Scientist: This site on a radical SAM protein from Bacillales mixes exposed hydrophobic side chains with charged ones, so an antibody must cover the former while finding polar partners for the latter.

The target is: MADYRFVWNERLHIHLPELEREWELYSREVQARIIEEWELIRGRIPDLIMQLEQSINGKQAELNNEENFERSCLLNAQIAEYASRINDLHIWYRLNQELESRRHS

The starting Fv is: VH: DVQLQESGPGLVKPSQSLSLTCSVTGYSDTGGYEDSWIRQFPGNKLEWMGYIFSDGITNFNPSLKSRFSITRDTSKNQFFLKLNSVTTEDTATYYCTRDDGKIFSYAFWGQGTSVTVSS VL: DIQLTQTTSSLSASLGDRVTISCRASQDVRKLLNWYQQKPDGTVKLLIYYASKLQSGVPSRFTASGSGRDYSLAISNLEQEDIATYFCQQAVSSPFTFGGGTKLEIK

The predicted pose of the binder on its target:
Amino acid sequence: MADYRFVWNERLHIHLPELEREWELYSREVQARIIEEWELIRGRIPDLIMQLEQSINGKQAELNNEENFERSCLLNAQIAEYASRINDLHIWYRLNQELESRRHS
Amino acid sequence: DVQLQESGPGLVKPSQSLSLTCSVTGYSDTGGYEDSWIRQFPGNKLEWMGYIFSDGITNFNPSLKSRFSITRDTSKNQFFLKLNSVTTEDTATYYCTRDDGKIFSYAFWGQGTSVTVSS
Amino acid sequence: DIQLTQTTSSLSASLGDRVTISCRASQDVRKLLNWYQQKPDGTVKLLIYYASKLQSGVPSRFTASGSGRDYSLAISNLEQEDIATYFCQQAVSSPFTFGGGTKLEIK
Repeated sequence: MADYRFVWNERLHIHLPELEREWELYSREVQARIIEEWELIRGRIPDLIMQLEQSINGKQAELNNEENFERSCLLNAQIAEYASRINDLHIWYRLNQELESRRHS
Repeated sequence: DVQLQESGPGLVKPSQSLSLTCSVTGYSDTGGYEDSWIRQFPGNKLEWMGYIFSDGITNFNPSLKSRFSITRDTSKNQFFLKLNSVTTEDTATYYCTRDDGKIFSYAFWGQGTSVTVSS
Repeated sequence: DIQLTQTTSSLSASLGDRVTISCRASQDVRKLLNWYQQKPDGTVKLLIYYASKLQSGVPSRFTASGSGRDYSLAISNLEQEDIATYFCQQAVSSPFTFGGGTKLEIK
């Protein structure tokens, strides 16, 4: 069967590609199928980022008015985690361009 | 395959809360999914109300955000709609749906339940 | 919010005909556009996702295409069971929105 699959990432709420071989070892036809499927799936990413940004904004507003130290620490940790997810989603979003570039080289 | 069934009252009085249950049965991949509520007004207009991911994270239509919530009970394979302070404009057929998480599409639909808001 | 316009609200055709239903978005939806069929009894099913991909179990006489802001659904060799209302839906950004629907009748 195929030496690749798209696996649900619970943290990022999206199926991500898992390749069992180096990219260059896939045939051009298989590479095209992987890119096509990823193009479809990554269409979710802009909305996922927007929702995380809105969540961060809400938590920052709570933090600005929070007087309890332990709750403030929790809010800061949540904001940092969501920011880390946004960064990861940006990196994944660019994957198709990186793979297409390597496909031609 | 996945099957969805809505249940709840068909008549609600203005200013009260509407509560609906969606029961999910059948085989489900252990991967990610999102469950949604979509309603259809008289005149056929469809409105996406919101979704809940398999891990419980939600996203709601801004037009409903202050009145609307979705919760789930994973042990019973159910998710719920609550809509507060209803008016006659909330009269609609309510559908629950599931998507397999690849794109925001609605692959599985319940049969719909008609809700009338009237005094 | 992204608005979807189906300018034809009602369409009448004969058995065996080919019909085309259009959907225009208020902005580029980059093929994140789905099509649904709602039967007269209210049941809904997904026909097409990602502008042109056929959902499992949907007859091949349903086809779809489009890019940017302009999308269409075509039904070839119309059958009695195709009496329904057809909706497009954008999957680009929440709130996810639907077109107003096109009701197909067989005369």

Colleague: Every structure and outcome here is an in silico prediction, with binding judged from a modelled interface rather than measured. Numbering is sequential along each chain. Antibody residues are marked heavy or light, and unmarked ones are the target's. Each mutant is built on and compared with the incumbent, the best design so far.

Scientist: What does heavy G101F do? That CDR-H3 glycine grazes W8, H15 and R44.

Colleague: Predicted binding is far weaker, and no reliable pose emerges. There may be no room for a ring, or the loop may need glycine's flexibility.

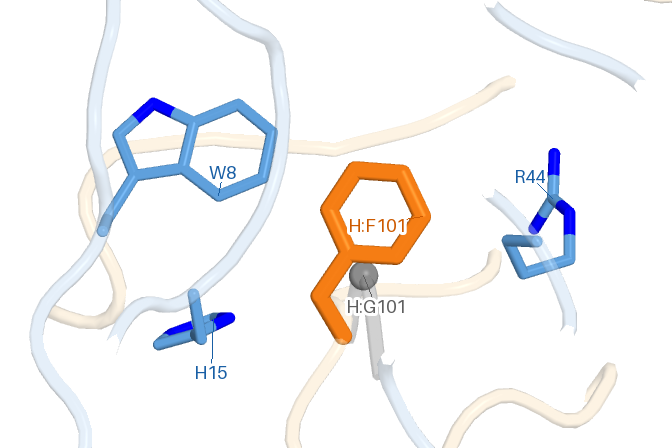
Heavy G101F is shown with W8, H15 and R44, the old residue in gray, the new in orange and the target's in blue. In every panel, a dashed line is a polar contact in that particular model; only those that persist from model to model count as bonds in the text.

Scientist: And heavy Y33F with heavy I57V? The tyrosine brushes W8, and the isoleucine rests on H13.

Colleague: Predicted binding is stronger, so both enter the incumbent. The valine still rests on H13, while the phenylalanine makes no lasting contact. These contacts don't explain the gain, and neither substitution can be credited alone.

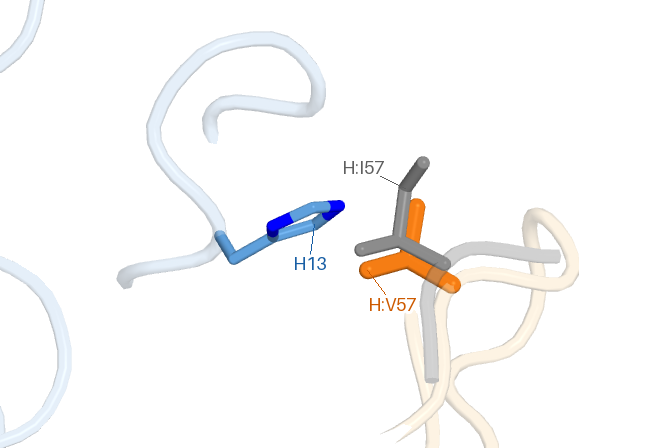
Heavy I57V is shown with H13.

Scientist: How about heavy N59S with heavy Y106M? The asparagine lies against Q51, while the tyrosine has no regular target partner.

Colleague: They are predicted to destabilize the complex. The serine touches and hydrogen-bonds Q51, and the methionine stays unengaged, so the contacts leave the loss unexplained.

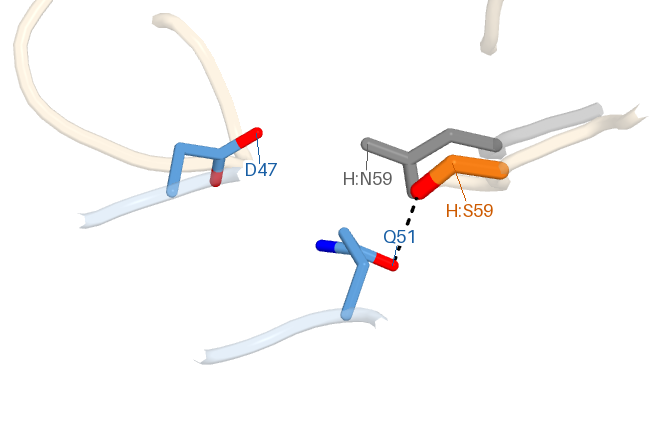
Heavy N59S is shown with D47 and Q51.

Scientist: In CDR-L3, light S93 only just reaches D47. What happens with light S93Y?

Colleague: It is predicted to stabilize the complex and is carried forward. The ring spreads across P46, D47 and M50, probably burying helix surface that serine cannot cover. Elsewhere, heavy Y51 gains a hydrogen bond to R44, and light Y50 gains one to E39.

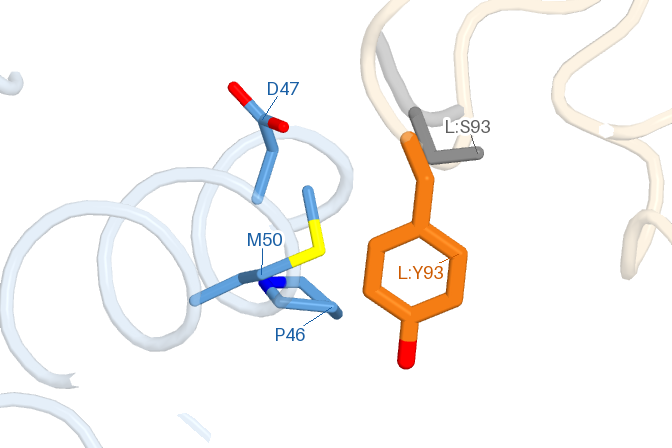
Light S93Y is shown with P46, D47 and M50.

Scientist: What about heavy G101D with light S94E? The glycine's backbone now hydrogen-bonds H15, and the serine hydrogen-bonds D47 and Q51.

Colleague: Predicted binding becomes far weaker, with no dependable placement of the antibody. D47 may repel the glutamate, though losing the glycine could be enough by itself.

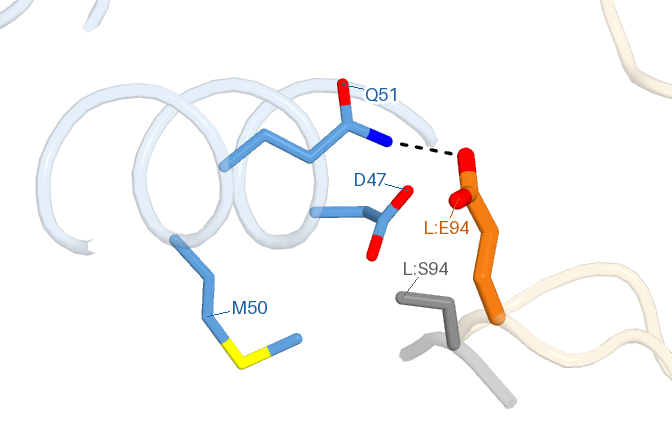
Light S94E is shown with D47, M50 and Q51.

Scientist: Take heavy N59L with light F96W. In the incumbent, the asparagine hydrogen-bonds Q51 and the phenylalanine leans on D47.

Colleague: This pair is predicted to destabilize the complex greatly. Both new residues touch the same partners, but leucine's side chain cannot hydrogen-bond, and the bonds from heavy T30 to H15 and heavy Y51 to R44 disappear. Lost polarity and added bulk may both contribute.

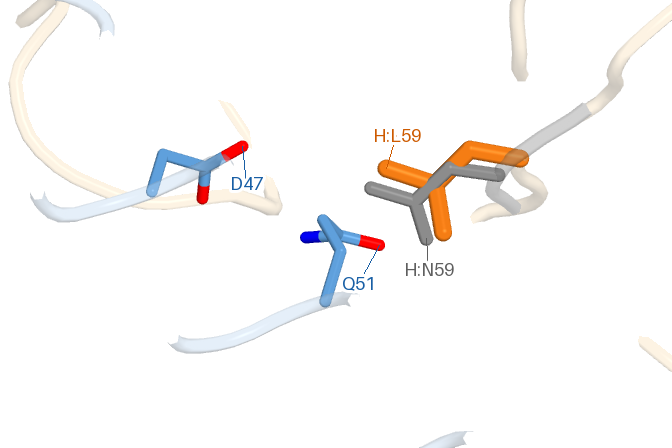
Heavy N59L is shown with D47 and Q51.

Scientist: And light K53R with light S94F? The lysine forms a salt bridge with E36 and touches L40, while the serine holds D47 and Q51.

Colleague: The mutant has far weaker predicted binding and no trustworthy pose. Arginine preserves the charge, so I suspect the large ring replacing a small hydrogen-bonding group, though the effects aren't separated.

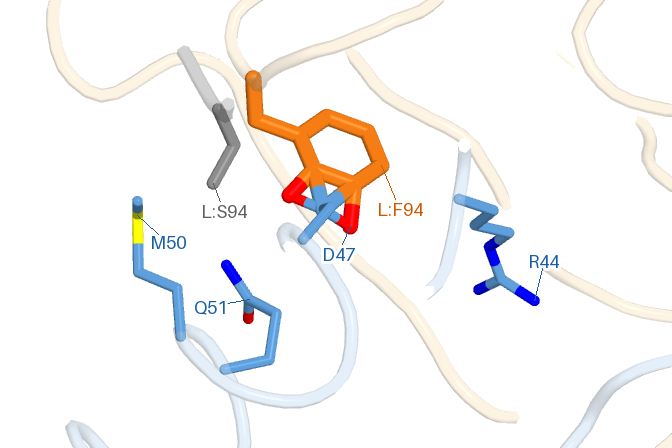
Light S94F is shown with R44, D47, M50 and Q51.

Scientist: Heavy F53 nestles against W8, H13 and L48. What if heavy F53L accompanies light S94A, at that same serine?

Colleague: Together they are predicted to destabilize the complex severely. Leucine keeps only H13, against which heavy D55 and heavy V57 stop packing, and alanine merely skims D47. New contacts from heavy Y51 to D47 and heavy V57 to Q51 apparently cannot make up for the missing ring and hydroxyl.

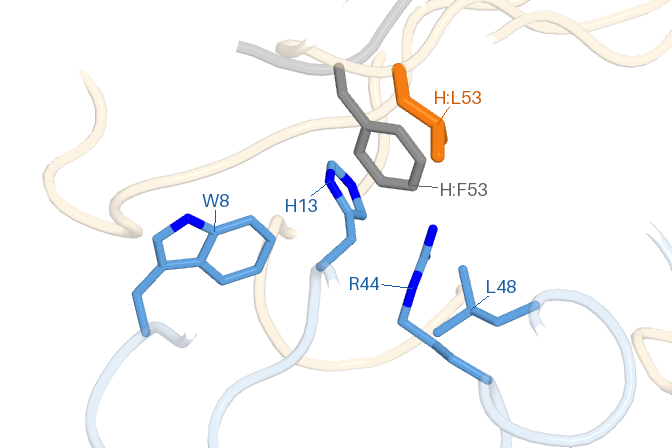
Heavy F53L is shown with W8, H13, R44 and L48.

Scientist: What of heavy G31S, where a CDR-H1 glycine lightly touches W8?

Colleague: Predicted binding is about the same, so the incumbent stays. Serine only brushes W8 and E10, suggesting a peripheral position. The bond from heavy T30 to H15 and the packing of light Y50 against E39 vanish at little apparent cost.

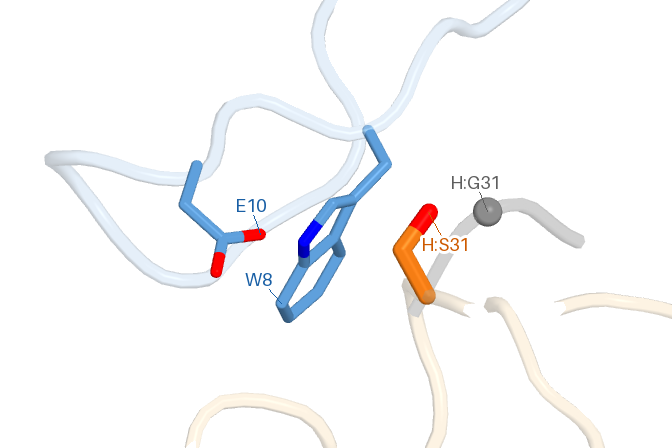
Heavy G31S is shown with W8 and E10.

Scientist: How does heavy S54L fare with light Y93L? The serine grazes W8, and the tyrosine covers P46, D47 and M50.

Colleague: Predicted binding is far weaker. The antibody adopts a different pose, with heavy L54 against E81 and light L93 just reaching N68. Losing the tyrosine's broad contact may help dislodge it, but so might crowding by heavy L54.

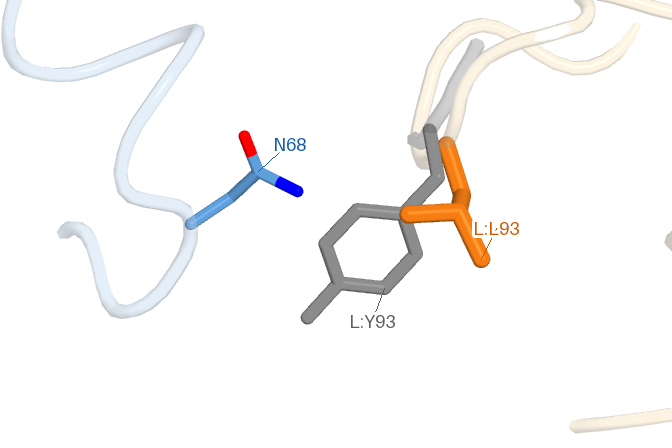
Light Y93L is shown with N68, with the old binder overlaid on the new pose.

Scientist: In CDR-L2, light Y50 lies across E39 and L40 and hydrogen-bonds E39. What does light Y50R give?

Colleague: On its own, it is predicted to destabilize the complex greatly. Arginine forms no salt bridge with E39 and scarcely reaches L40. Despite the nearby acid, this spot seems to suit a flat ring better than a flexible positive chain.

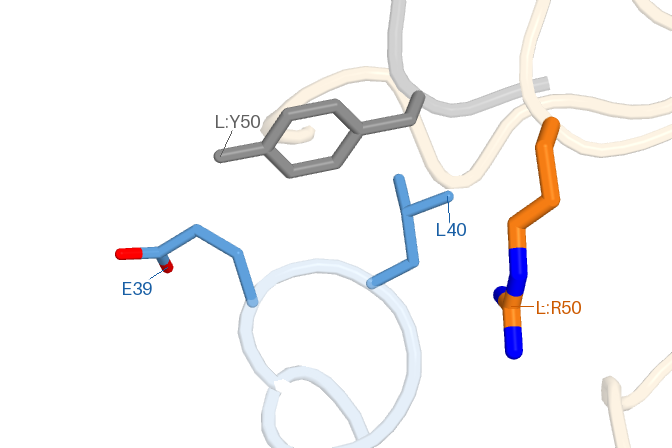
Light Y50R is shown with E39 and L40.

Scientist: Consider heavy I103V with light F96L. The isoleucine sits on L40, the phenylalanine on D47.

Colleague: That gives weaker predicted binding. Valine only skims L40 and R44, and leucine has no persistent contact. Neighbors rearrange: heavy D99 gains a salt bridge with R44, while light S94 loses its bond to Q51. The smaller side chains probably leave the interface underfilled.

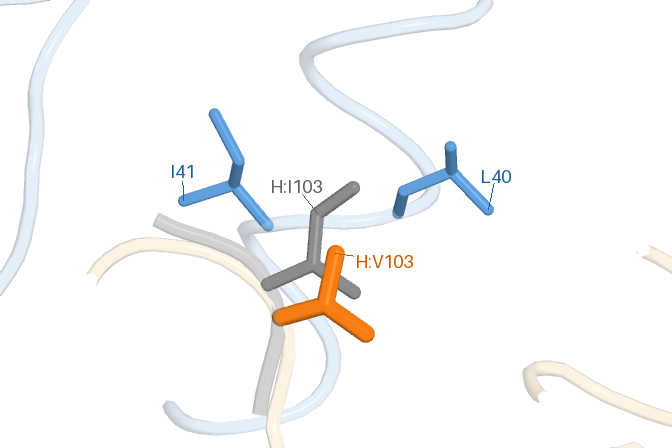
Heavy I103V is shown with L40 and I41.

Scientist: And heavy F53Y with light F96Y? The first ring meets W8, H13 and L48, the second D47.

Colleague: Predicted binding is far weaker. Heavy Y53 hydrogen-bonds R44 and light Y96 hydrogen-bonds D47, but the former gives up L48, and heavy N59 lets go of Q51. Burying the hydroxyls may cost more in lost hydration and disturbed packing than their bonds repay.

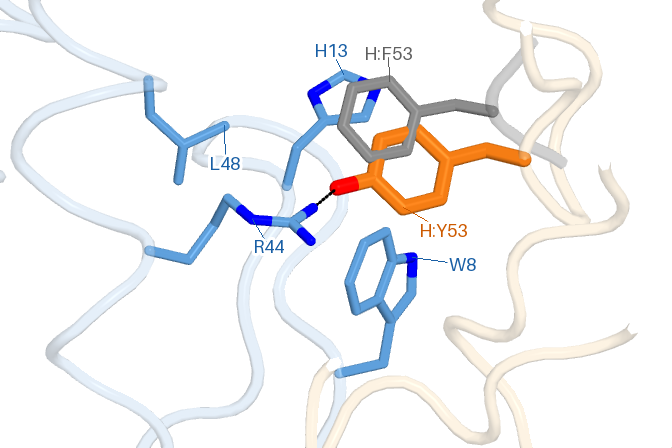
Heavy F53Y is shown with W8, H13, R44 and L48.

Scientist: What about light K53H, at the lysine that pairs with E36 and touches L40?

Colleague: It leaves predicted binding essentially unchanged, and the incumbent keeps lysine. Histidine hydrogen-bonds E36 and still touches L40, so a salt bridge seems optional here.

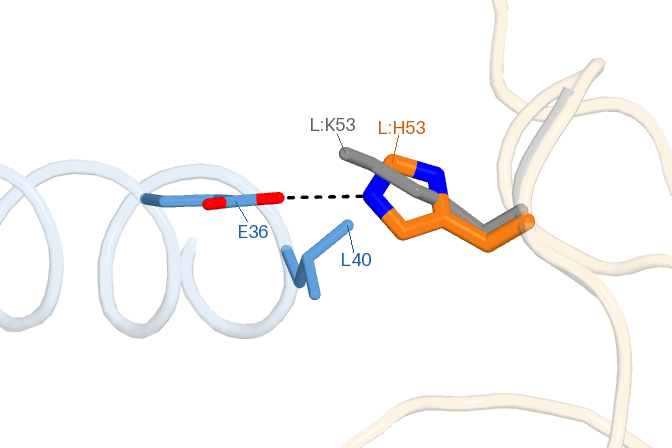
Light K53H is shown with E36 and L40.

Scientist: And light Y50F with light S94I? The tyrosine hydrogen-bonds E39, and the serine D47 and Q51.

Colleague: They are predicted to destabilize the complex sharply. The pose shifts: light F50 covers E39 and L40 without the hydrogen bond, isoleucine hardly reaches D47 and Q51, and light F96 leaves D47. The lost hydrogen bonds are a plausible cause, though either substitution could dominate.

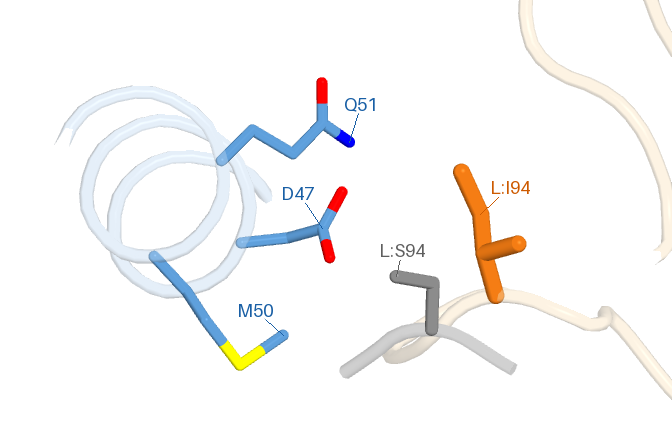
Light S94I is shown with D47, M50 and Q51.

Scientist: Which design comes out best overall?

Colleague: The one carrying heavy Y33F, heavy I57V and light S93Y. Its predicted binding is far stronger than the start's, and its interface is modelled with confidence.

Its sequence is: VH: DVQLQESGPGLVKPSQSLSLTCSVTGYSDTGGFEDSWIRQFPGNKLEWMGYIFSDGVTNFNPSLKSRFSITRDTSKNQFFLKLNSVTTEDTATYYCTRDDGKIFSYAFWGQGTSVTVSS VL: DIQLTQTTSSLSASLGDRVTISCRASQDVRKLLNWYQQKPDGTVKLLIYYASKLQSGVPSRFTASGSGRDYSLAISNLEQEDIATYFCQQAVYSPFTFGGGTKLEIK

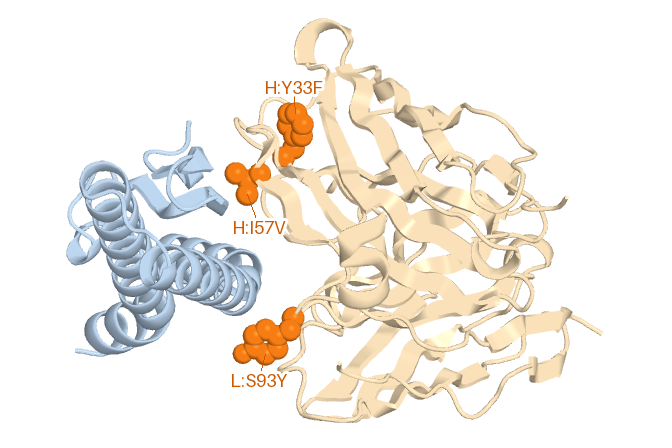
The final complex is shown with the target in pale blue, the binder in pale orange and side chains differing from the start as orange spheres.

Scientist: So what does this target want from a binder?

Colleague: The predictions favor broad rings against its helices, most clearly light Y93 over P46, D47 and M50, and light Y50 over E39 and L40. They also favor keeping heavy G101 beside H15. Paired substitutions suggest, less directly, nonpolar packing from heavy F53, heavy I103 and light F96, and compact hydrogen-bonding side chains at heavy N59 and light S94. Every mutant replacing that serine has far weaker predicted binding, though none replaces it alone.

The salt bridges from heavy E34 to R44 and heavy K102 to E37 persist but are untested, while light K53 tolerates histidine and heavy G31 serine. The predictions argue against crowding the small central residues, shrinking the packing ones, or adding a charge or hydroxyl simply because a partner lies nearby.